How a small helical protein meets a charged, greasy helix on a CBS domain

The target is a bacterial CBS domain-containing protein, and the site in question sets a mixed chemical problem. Its helices offer greasy side chains (M94, I119, L123, I127) ringed by charge: arginines R55, R101, R103, R124 and R130, with acids E54, E131 and E138 among them. A binder has to cover the grease and also answer the charges.

The target sequence is: MAIARDLLKSKRQDFIVSVPPYATVLEAIKVMADNNVGALLVMQDGKIAGIISERDIVRKVDLLGKISATALVREIMTEKVLYVNASQPIQECMALMTEKRIRHLPVLDGEQLLGVISIGDVLRDAIDEREFIISQLEHYIRAGG

The binder is a 70-residue, three-helix minibinder, and its starting sequence is: QPPDIEDIMRFFQLLSDDPYFPVSEEGQKLLSMAKAFVDAYDNGDEAAFTEEDFDQFERDVRRFLRRVRQ

Structure prediction before any mutation:
């Protein structure tokens, strides 16, 4: 029913939050905090170079012996970025996230980057749909069928 | 390893394929627990749920799904 474009429209951000690959991890953390996001697109020359997430930072900075203030985003970012079309059904986005164990999907309309949906966005939408179904069933039962 | 949001999503997908899930009291309880977890995840309130809370949720989901296989 719902598609990736619909989910982006329900978010309150009108702009894409990103950092360049030569930014420090600390700078990326600050941008994440300032924008209340768990991941950023890594952009260079108008193209997606990768995604950096709080998960990447937690898992990779210490394991690679790095320090957030000096380590660069390109050193820990995820380079294999899967995308979805703006018309992709949310259920297919959910399946992709589960299968590939990814938490963030860029959404494109043709070549235009529209934004990023998160696993939390997708799961909340799916839960809300189920709650709506339950409420309609309860209404039907109370109305006598 | 502590459970994470991907595990909640996988369990939700399994539950969602079960036609008894949306119409049962146990299914509605599981849905409410999943929603509480997503709310905590979105707000960055990881302390709201312990590893034991996730383990109990997993056991409850598995018990629910086993009823279908009887």
């Amino acid at each position: 029913m719902a598609i990736a474009r619909d989910l982006l429209k329900s978010k309150r951000q009108d702009f894409i939050v990103s950092v360049p690959p030569y930014a420090t991890v600390l700078e990326a953390i600050k941008v994440m905090a300032d924008n209340n996001v768990g991941a950023l697109l890594v952009m260079q020359d108008g193209k997606i170079a990768g995604i950096i997430s709080e998960r990447d930072i937690v898992r990779k900075v210490d394991l690679l012996g790095k320090i957030s203030a000096t380590a660069l985003v390109r050193e820990i970012m995820t380079e294999k970025v899967l995308y979805v079309n703006a018309s992709q059904p949310i259920q297919e986005c959910m399946a992709l996230m589960t299968e590939k164990r990814i938490r963030h999907l860029p959404v494109l309309d043709g070549e235009q980057l529209l934004g990023v949906i998160s696993i939390g966005d997708v799961l909340r939408d799916a839960i809300d749909e189920r709650e709506f179904i339950i409420s309609q069933l309860e209404h039907y039962i109370r109305a006598g069928g | 390893q502590p459970p994470d949001i991907e595990d909640i999503m996988r369990f939700f997908q399994l539950l969602s394929d079960d036609p008894y899930f949306p119409v049962s009291e146990e299914g509605q309880k599981l849905l409410s627990m999943a929603k509480a977890f997503v709310d905590a995840y979105d707000n960055g309130d990881e302390a709201a749920f312990t590893e034991e809370d996730f383990d109990q949720f997993e056991r409850d989901v598995r018990r629910f799904l086993r009823r279908v296989r009887q």

Everything here is computed, not measured: the structures are models, and each change in binding reflects how favorably a structure prediction model rates that variant's interface. Whether any of these proteins really binds is unknown. Each mutant is compared with the reference, meaning the best design so far, which at first is the starting design.

1. If I5->L and S16->A were the only differences from the reference, would binding remain the same? No, it is predicted to decrease greatly, so the reference stays. Both residues sit on the binder's helix 1. In the reference, I5 lies against the target's R103, I119 and L123, while the backbone of S16 hydrogen-bonds to R130. The model finds no trustworthy placement for the mutant, so its new contacts can't be read. Leucine is as greasy as isoleucine, so shape may matter at I5, but the pair can't say which replacement hurts.

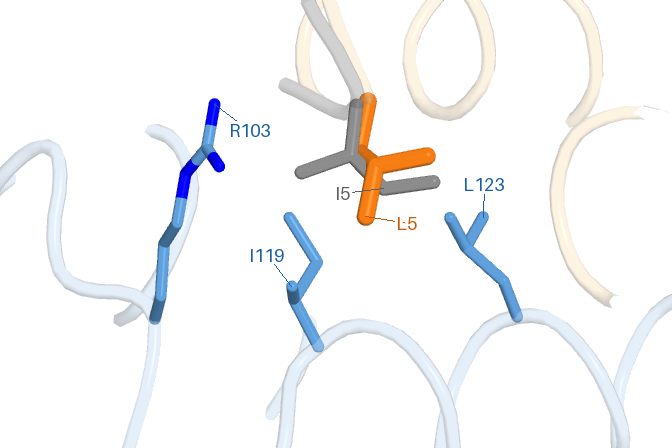
I5->L beside the target's R103, I119 and L123, with the old side chain in gray, the new one in orange and the target's residues in blue. The close-ups each come from a single predicted structure, whose polar contacts are dashed; the text follows the consensus of the predictions, so the two can differ.

2. Should I prioritize Q28->K when choosing which binders to make? Yes, prioritize it; predicted binding rises, and this mutant becomes the reference. Q28, on helix 2, rests against the target's I134. K28 keeps that contact, touches E138 as well and forms a salt bridge with it. The likely reason is charge: a positive lysine can pair with this acid, and a neutral glutamine can't. As the only replacement, it earns the credit itself.

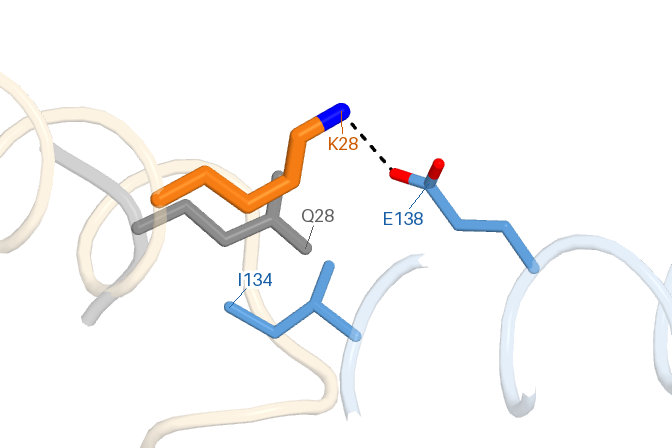
Q28->K near the target's I134 and E138.

3. Should the pair Q13->S and L31->Q be considered a gain-of-binding variant? No, it is predicted to lose binding, and by a wide margin; the reference is unchanged. Q13, on helix 1, touches the target's M94 and T98 and hydrogen-bonds to T98. L31, on helix 2, covers I127 and the neighboring R130 and E131. The mutant's pose is too uncertain to interpret. Placing polar glutamine where leucine met a greasy surface plausibly costs binding, but the smaller S13 could contribute too.

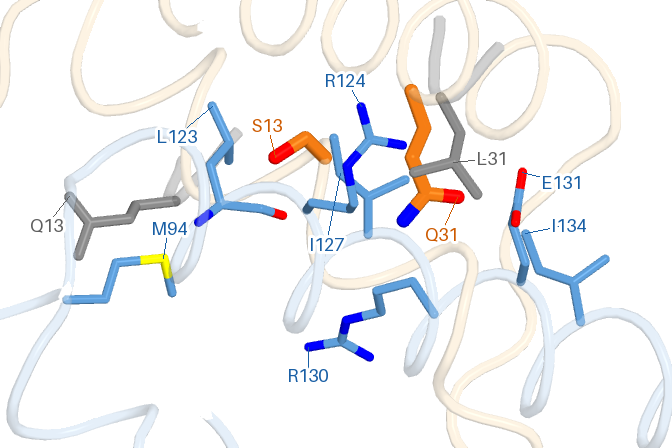
Q13->S and L31->Q laid onto the earlier design's pose, near the target's M94, L123, R124, I127, R130, E131 and I134.

4. Assume I5->V and R10->Q were introduced. Is binding to the target predicted to drop? Yes, it is predicted to drop sharply, and the reference holds. Both positions are on helix 1. I5 sits against the target's R103 and I119, while R10 lies near R101, a pairing of like charges. Removing R10's charge should ease that repulsion, yet the model loses confidence in the whole pose. Valine is smaller than isoleucine, so lost greasy contact at position 5 is a reasonable suspect, though not an isolated one.

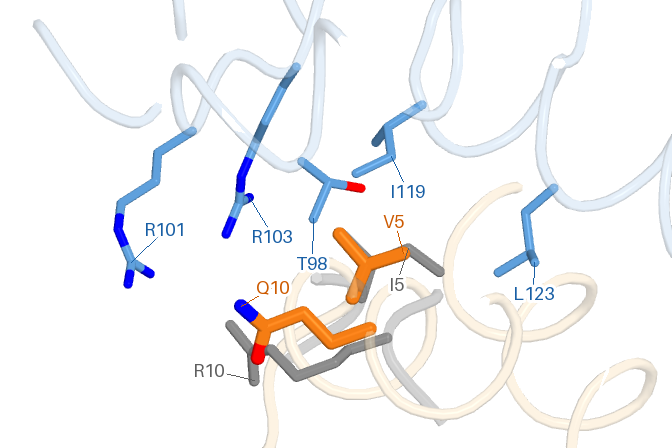
I5->V and R10->Q near the target's T98, R101, R103, I119 and L123.

5. If E6->D and S16->P were the only differences from the reference, would binding remain the same? No, it is predicted to decrease, and the reference is kept. On helix 1, E6 bridges to the target's R55 and R103 and also touches I119; the shorter D6 keeps only the bridge to R103. S16 gives up its hydrogen bond to R130 when it becomes P16. On helix 2, L31 loses I127 and K35 loses its contact with E131, while Y20 gains L137. Aspartate's shorter reach may explain part of the loss, and proline generally fits poorly inside helices, but the two effects aren't separated.

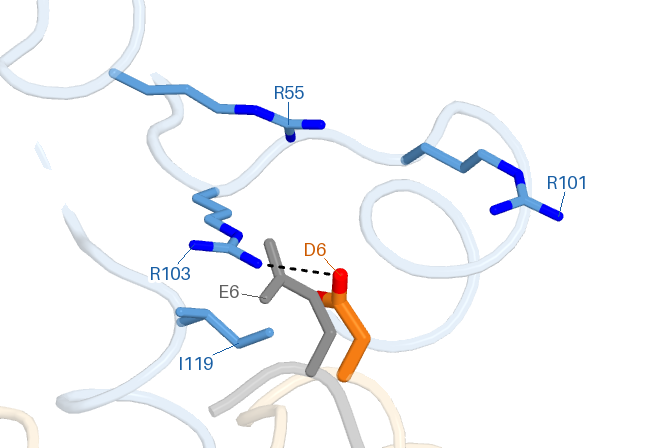
E6->D near the target's R55, R101, R103 and I119.

6. Should I prioritize Q13->M together with G44->R when choosing which binders to make? Yes, prioritize the pair; predicted binding rises, and the mutant becomes the reference. On helix 1, Q13 gives up its hydrogen bond to the target's T98, and M13 lies against M94 and A95 instead. In a loop, G44 had no steady contact, whereas R44 forms a salt bridge with E54 and hydrogen bonds to N36 and to the backbone of V37. Grease meeting grease and opposite charges meeting both look favorable, but the gain belongs to the pair.

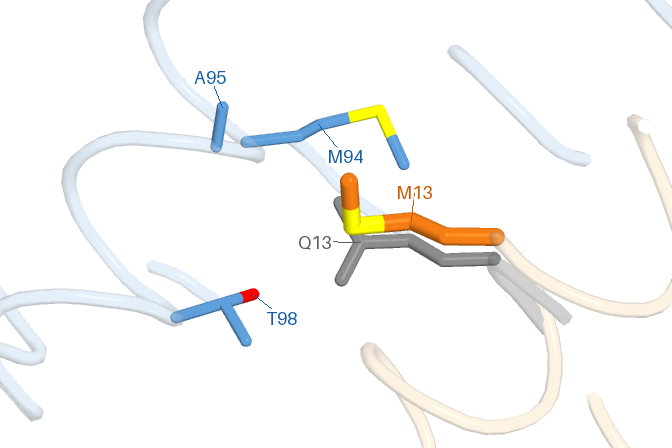
Q13->M near the target's M94, A95 and T98.

7. Should V38->I be considered a gain-of-binding variant? No, it is predicted to lose binding heavily, so the reference remains. V38, on helix 2, touches the target's L123 and R124. I38 keeps both and adds I127, so the contacts alone don't explain the fall. The larger side chain may be a tight fit here, but that is only a guess.

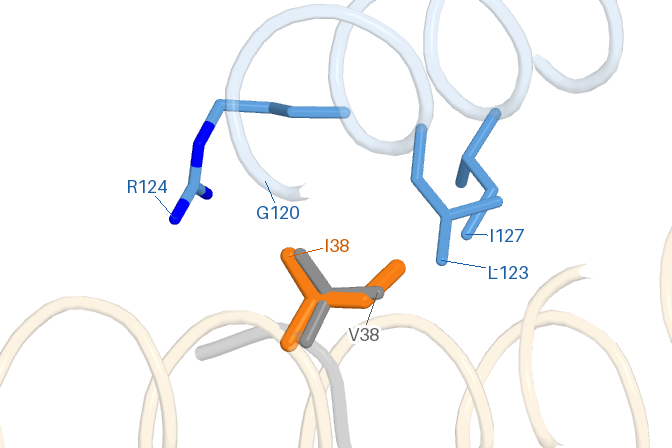
V38->I near the target's G120, L123, R124 and I127.

8. Assume P22->L and V68->A were introduced. Is binding to the target predicted to drop? No, it's predicted to rise, and this mutant becomes the reference. P22, in a loop, has only marginal contact with the target's I134 and L137; L22 settles against R130, I133 and I134. V68, on helix 3, has no steady target contact before or after. Elsewhere S16 regains a hydrogen bond to R130, while K35 loses a salt bridge with D128. Added greasy contact at L22 is the visible candidate, though V68->A isn't ruled out as a contributor.

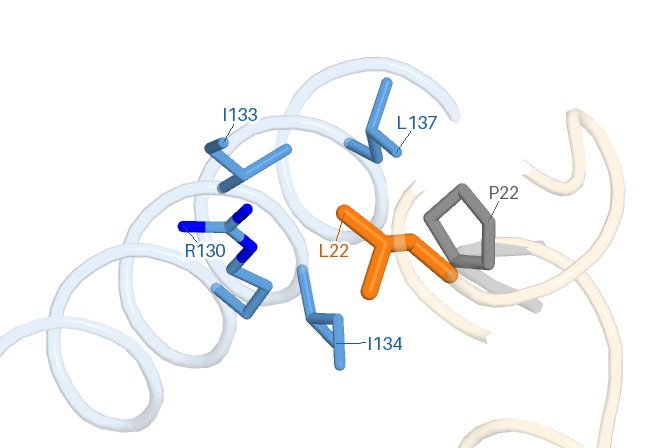
P22->L near the target's R130, I133, I134 and L137.

9. If K35->R and D42->M were the only differences from the reference, would binding remain the same? Yes, it is predicted to remain about the same, and the reference stays. Both are on helix 2. K35 bridges to the target's E131; R35 keeps that bridge and adds one to D128. D42 gives up its salt bridge with R124, and M42 touches G120 and R124 instead. V38 also gains I127. Position 35 keeps its positive charge, and position 42 trades one kind of contact for another, which fits a level result.

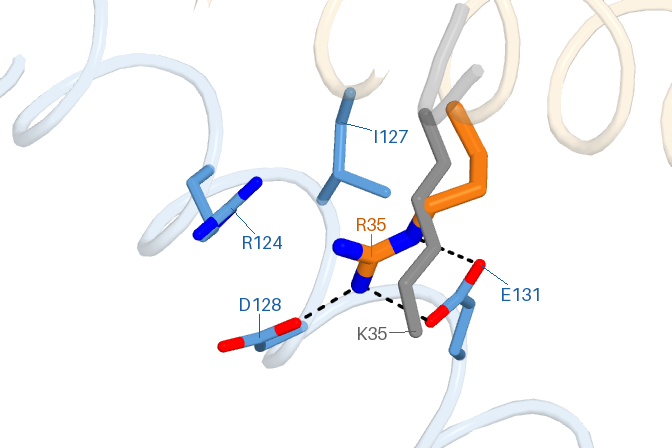
K35->R near the target's R124, I127, D128 and E131.

10. Should I prioritize K35->R alone when choosing which binders to make? No particular reason; predicted binding is unchanged, and so is the reference. R35 still touches the target's I127 and bridges to both D128 and E131, but it now lies close to the like-charged R124. That repulsion may offset the extra bridge.

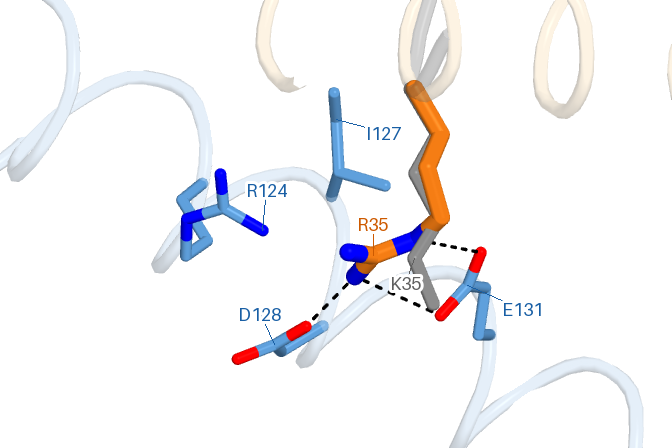
K35->R as a single replacement, near the target's R124, I127, D128 and E131.

11. Should A36->G be considered a gain-of-binding variant? No, binding is predicted to be neutral, and the reference stands. A36 is on helix 2 but has no steady contact with the target, and neither does G36. Glycine tends to loosen helices, yet no cost shows here, probably because the interface itself is untouched.

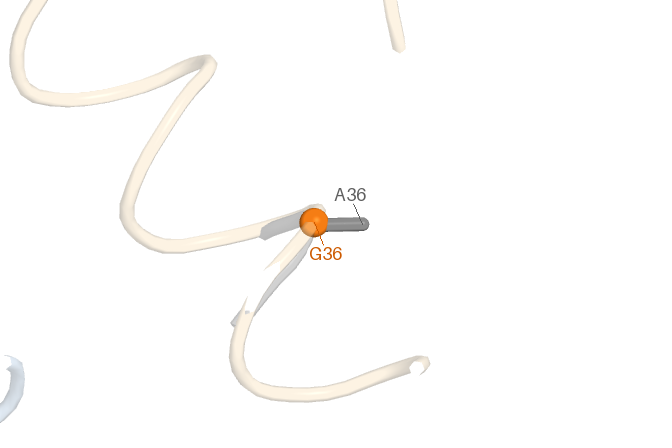
A36->G, with no target residue close enough to be drawn.

12. Assume S16->A and D42->M were introduced. Is binding to the target predicted to drop? No, it's predicted to stay about level, and the reference carries on. On helix 1, S16 loses its hydrogen bond to the target's R130, leaving A16 with little contact. On helix 2, D42's salt bridge with R124 gives way to M42's contacts with G120 and R124. V38 gains I127, while R10 comes near the like-charged R101. Contacts lost and gained may roughly cancel.

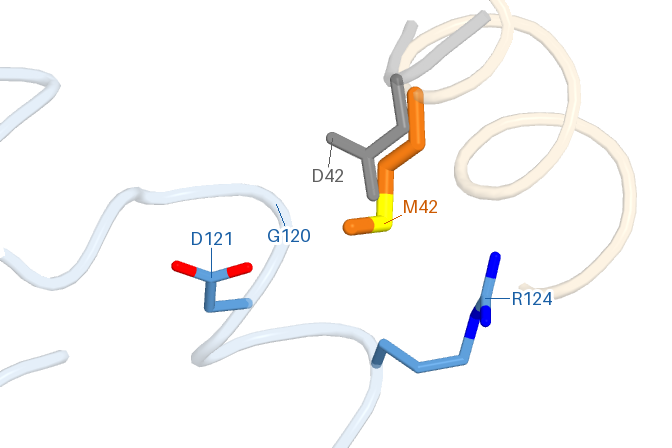
D42->M near the target's G120, D121 and R124.

13. If D4->P and F37->Y were the only differences from the reference, would binding remain the same? Yes, it is predicted to stay about the same, with no change of reference. D4, in the loop before helix 1, bridges to the target's R101 and R103; P4 has no charge and only grazes R103. F37, on helix 2, has no steady target contact, nor does Y37. E6 also bridges to R103, which may make D4's charge partly redundant.

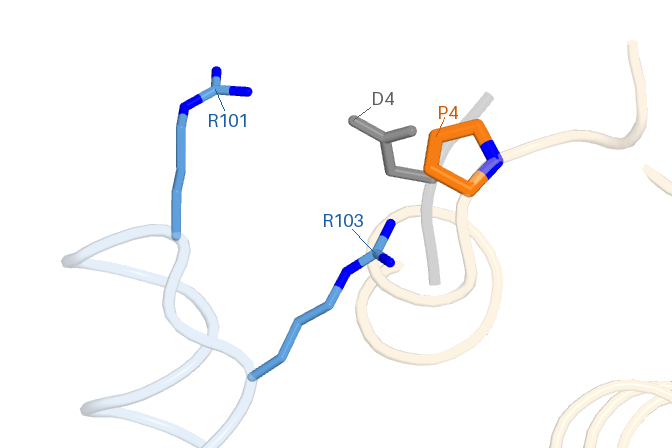
D4->P near the target's R101 and R103.

14. Should I prioritize D42->M with L65->V when choosing which binders to make? No particular reason; predicted binding is about unchanged, and the reference persists. M42 again replaces the salt bridge to the target's R124 with contacts on G120 and R124, and V38 again gains I127. L65, on helix 3, has no steady target contact, and V65 has none either. Greasy contact at position 42 seems able to stand in for the lost charge pair.

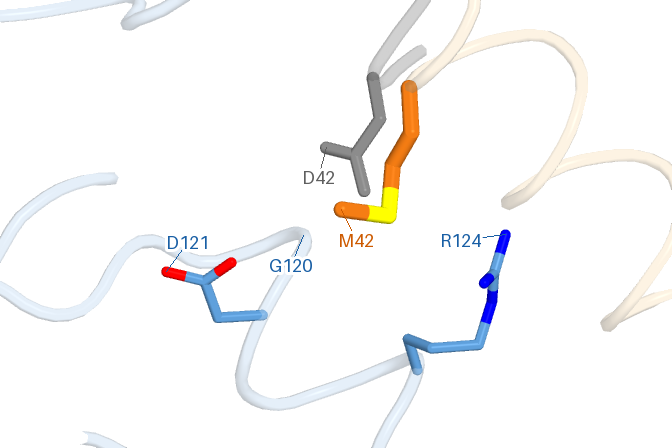
D42->M, here paired with L65->V, near the target's G120, D121 and R124.

15. Should M9->L with R44->L be considered a gain-of-binding variant? No, it is predicted to lose binding by a large margin, and the reference survives. On helix 1, M9 covers the target's M94, I119, V122 and L123; L9 drops V122 and picks up T98. In the loop, R44 loses its salt bridge with E54 and its hydrogen bonds to N36 and the backbone of V37, leaving L44 merely touching E54. F12 also loses M94. A greasy leucine can't replace arginine's charge, a likely part of the cost, but M9->L may share the blame.

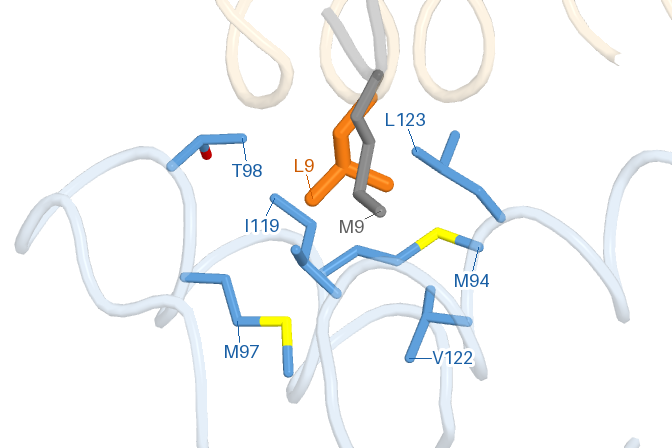
M9->L near the target's M94, M97, T98, I119, V122 and L123.

16. Assume S16->A were introduced. Is binding to the target predicted to drop? No, it's predicted to stay about level, and the reference is retained. Tested alone, A16 loses the hydrogen bond to the target's R130, while K35 on helix 2 gains a salt bridge with D128. That new bridge may compensate, or the S16 bond may simply count for little.

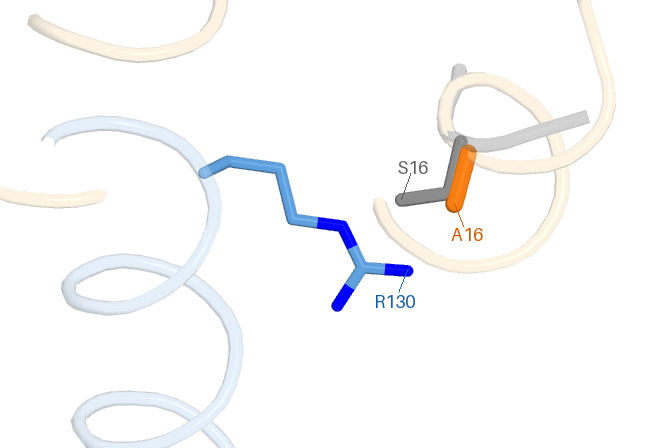
S16->A near the target's R130.

17. If V23->I and L31->I were the only differences from the reference, would binding remain the same? No, it is predicted to decrease greatly, and the reference is not replaced. V23, in a loop, has slight contact with the target's L137, which I23 strengthens. On helix 2, L31 touches I127, R130 and E131, but I31 keeps only R130. F12 loses M94, I5 gains L123, and R10 nears the like-charged R101. The lost contacts at position 31 are a plausible cause, though the two replacements aren't separated.

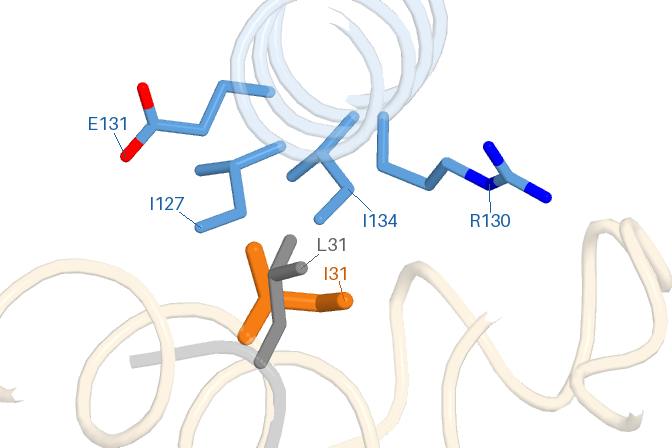
L31->I near the target's I127, R130, E131 and I134.

The best design overall is therefore the mutant with P22->L and V68->A, which also carries Q28->K, Q13->M and G44->R. Its predicted binding is far better than the starting design's, and its modelled interface is confident. Its sequence is: QPPDIEDIMRFFMLLSDDPYFLVSEEGKKLLSMAKAFVDAYDNRDEAAFTEEDFDQFERDVRRFLRRARQ

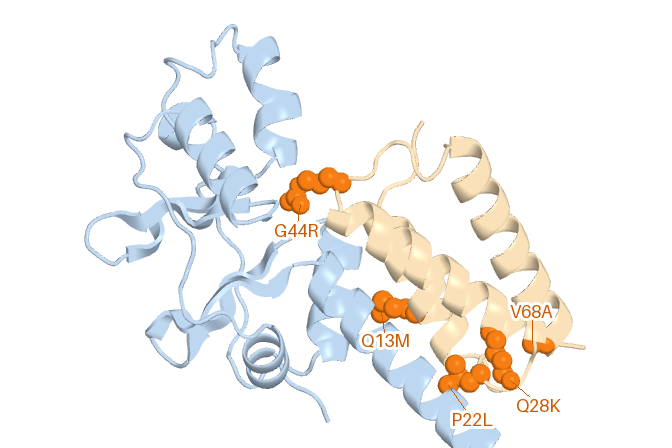
The whole final complex, with the target in pale blue, the binder in pale orange, and the side chains that differ from the start as orange spheres.

So what does this target want? The predictions favor a greasy core on helix 1, where I5, I8, M9, F12 and M13 cover M94, I119, L123 and their neighbors, joined by L31 and V38 on helix 2. The shape of these side chains seems to matter as well as their greasiness. V38->I falls sharply by itself, and every mutant that alters I5 or L31 falls sharply too, though always alongside a second replacement.

Around that core, charges should be matched. K28 facing E138 is the clearest case, since it gains alone. R44 facing E54 fits the same idea: its pair gains when it arrives, and another pair loses when it leaves. A glutamate at position 6 suits R55 and R103, and a leucine at position 22 suits I133 and I134, both with the doubt that comes from paired replacements.

Other positions look forgiving. K35 accepts arginine, which keeps the positive charge near E131, and S16 accepts alanine. D42->M and D4->P appear only in mutants that hold level, so those salt bridges look replaceable. What the predictions advise against is putting polar side chains over the greasy patch, reshaping its core residues, or giving up the charge facing E54.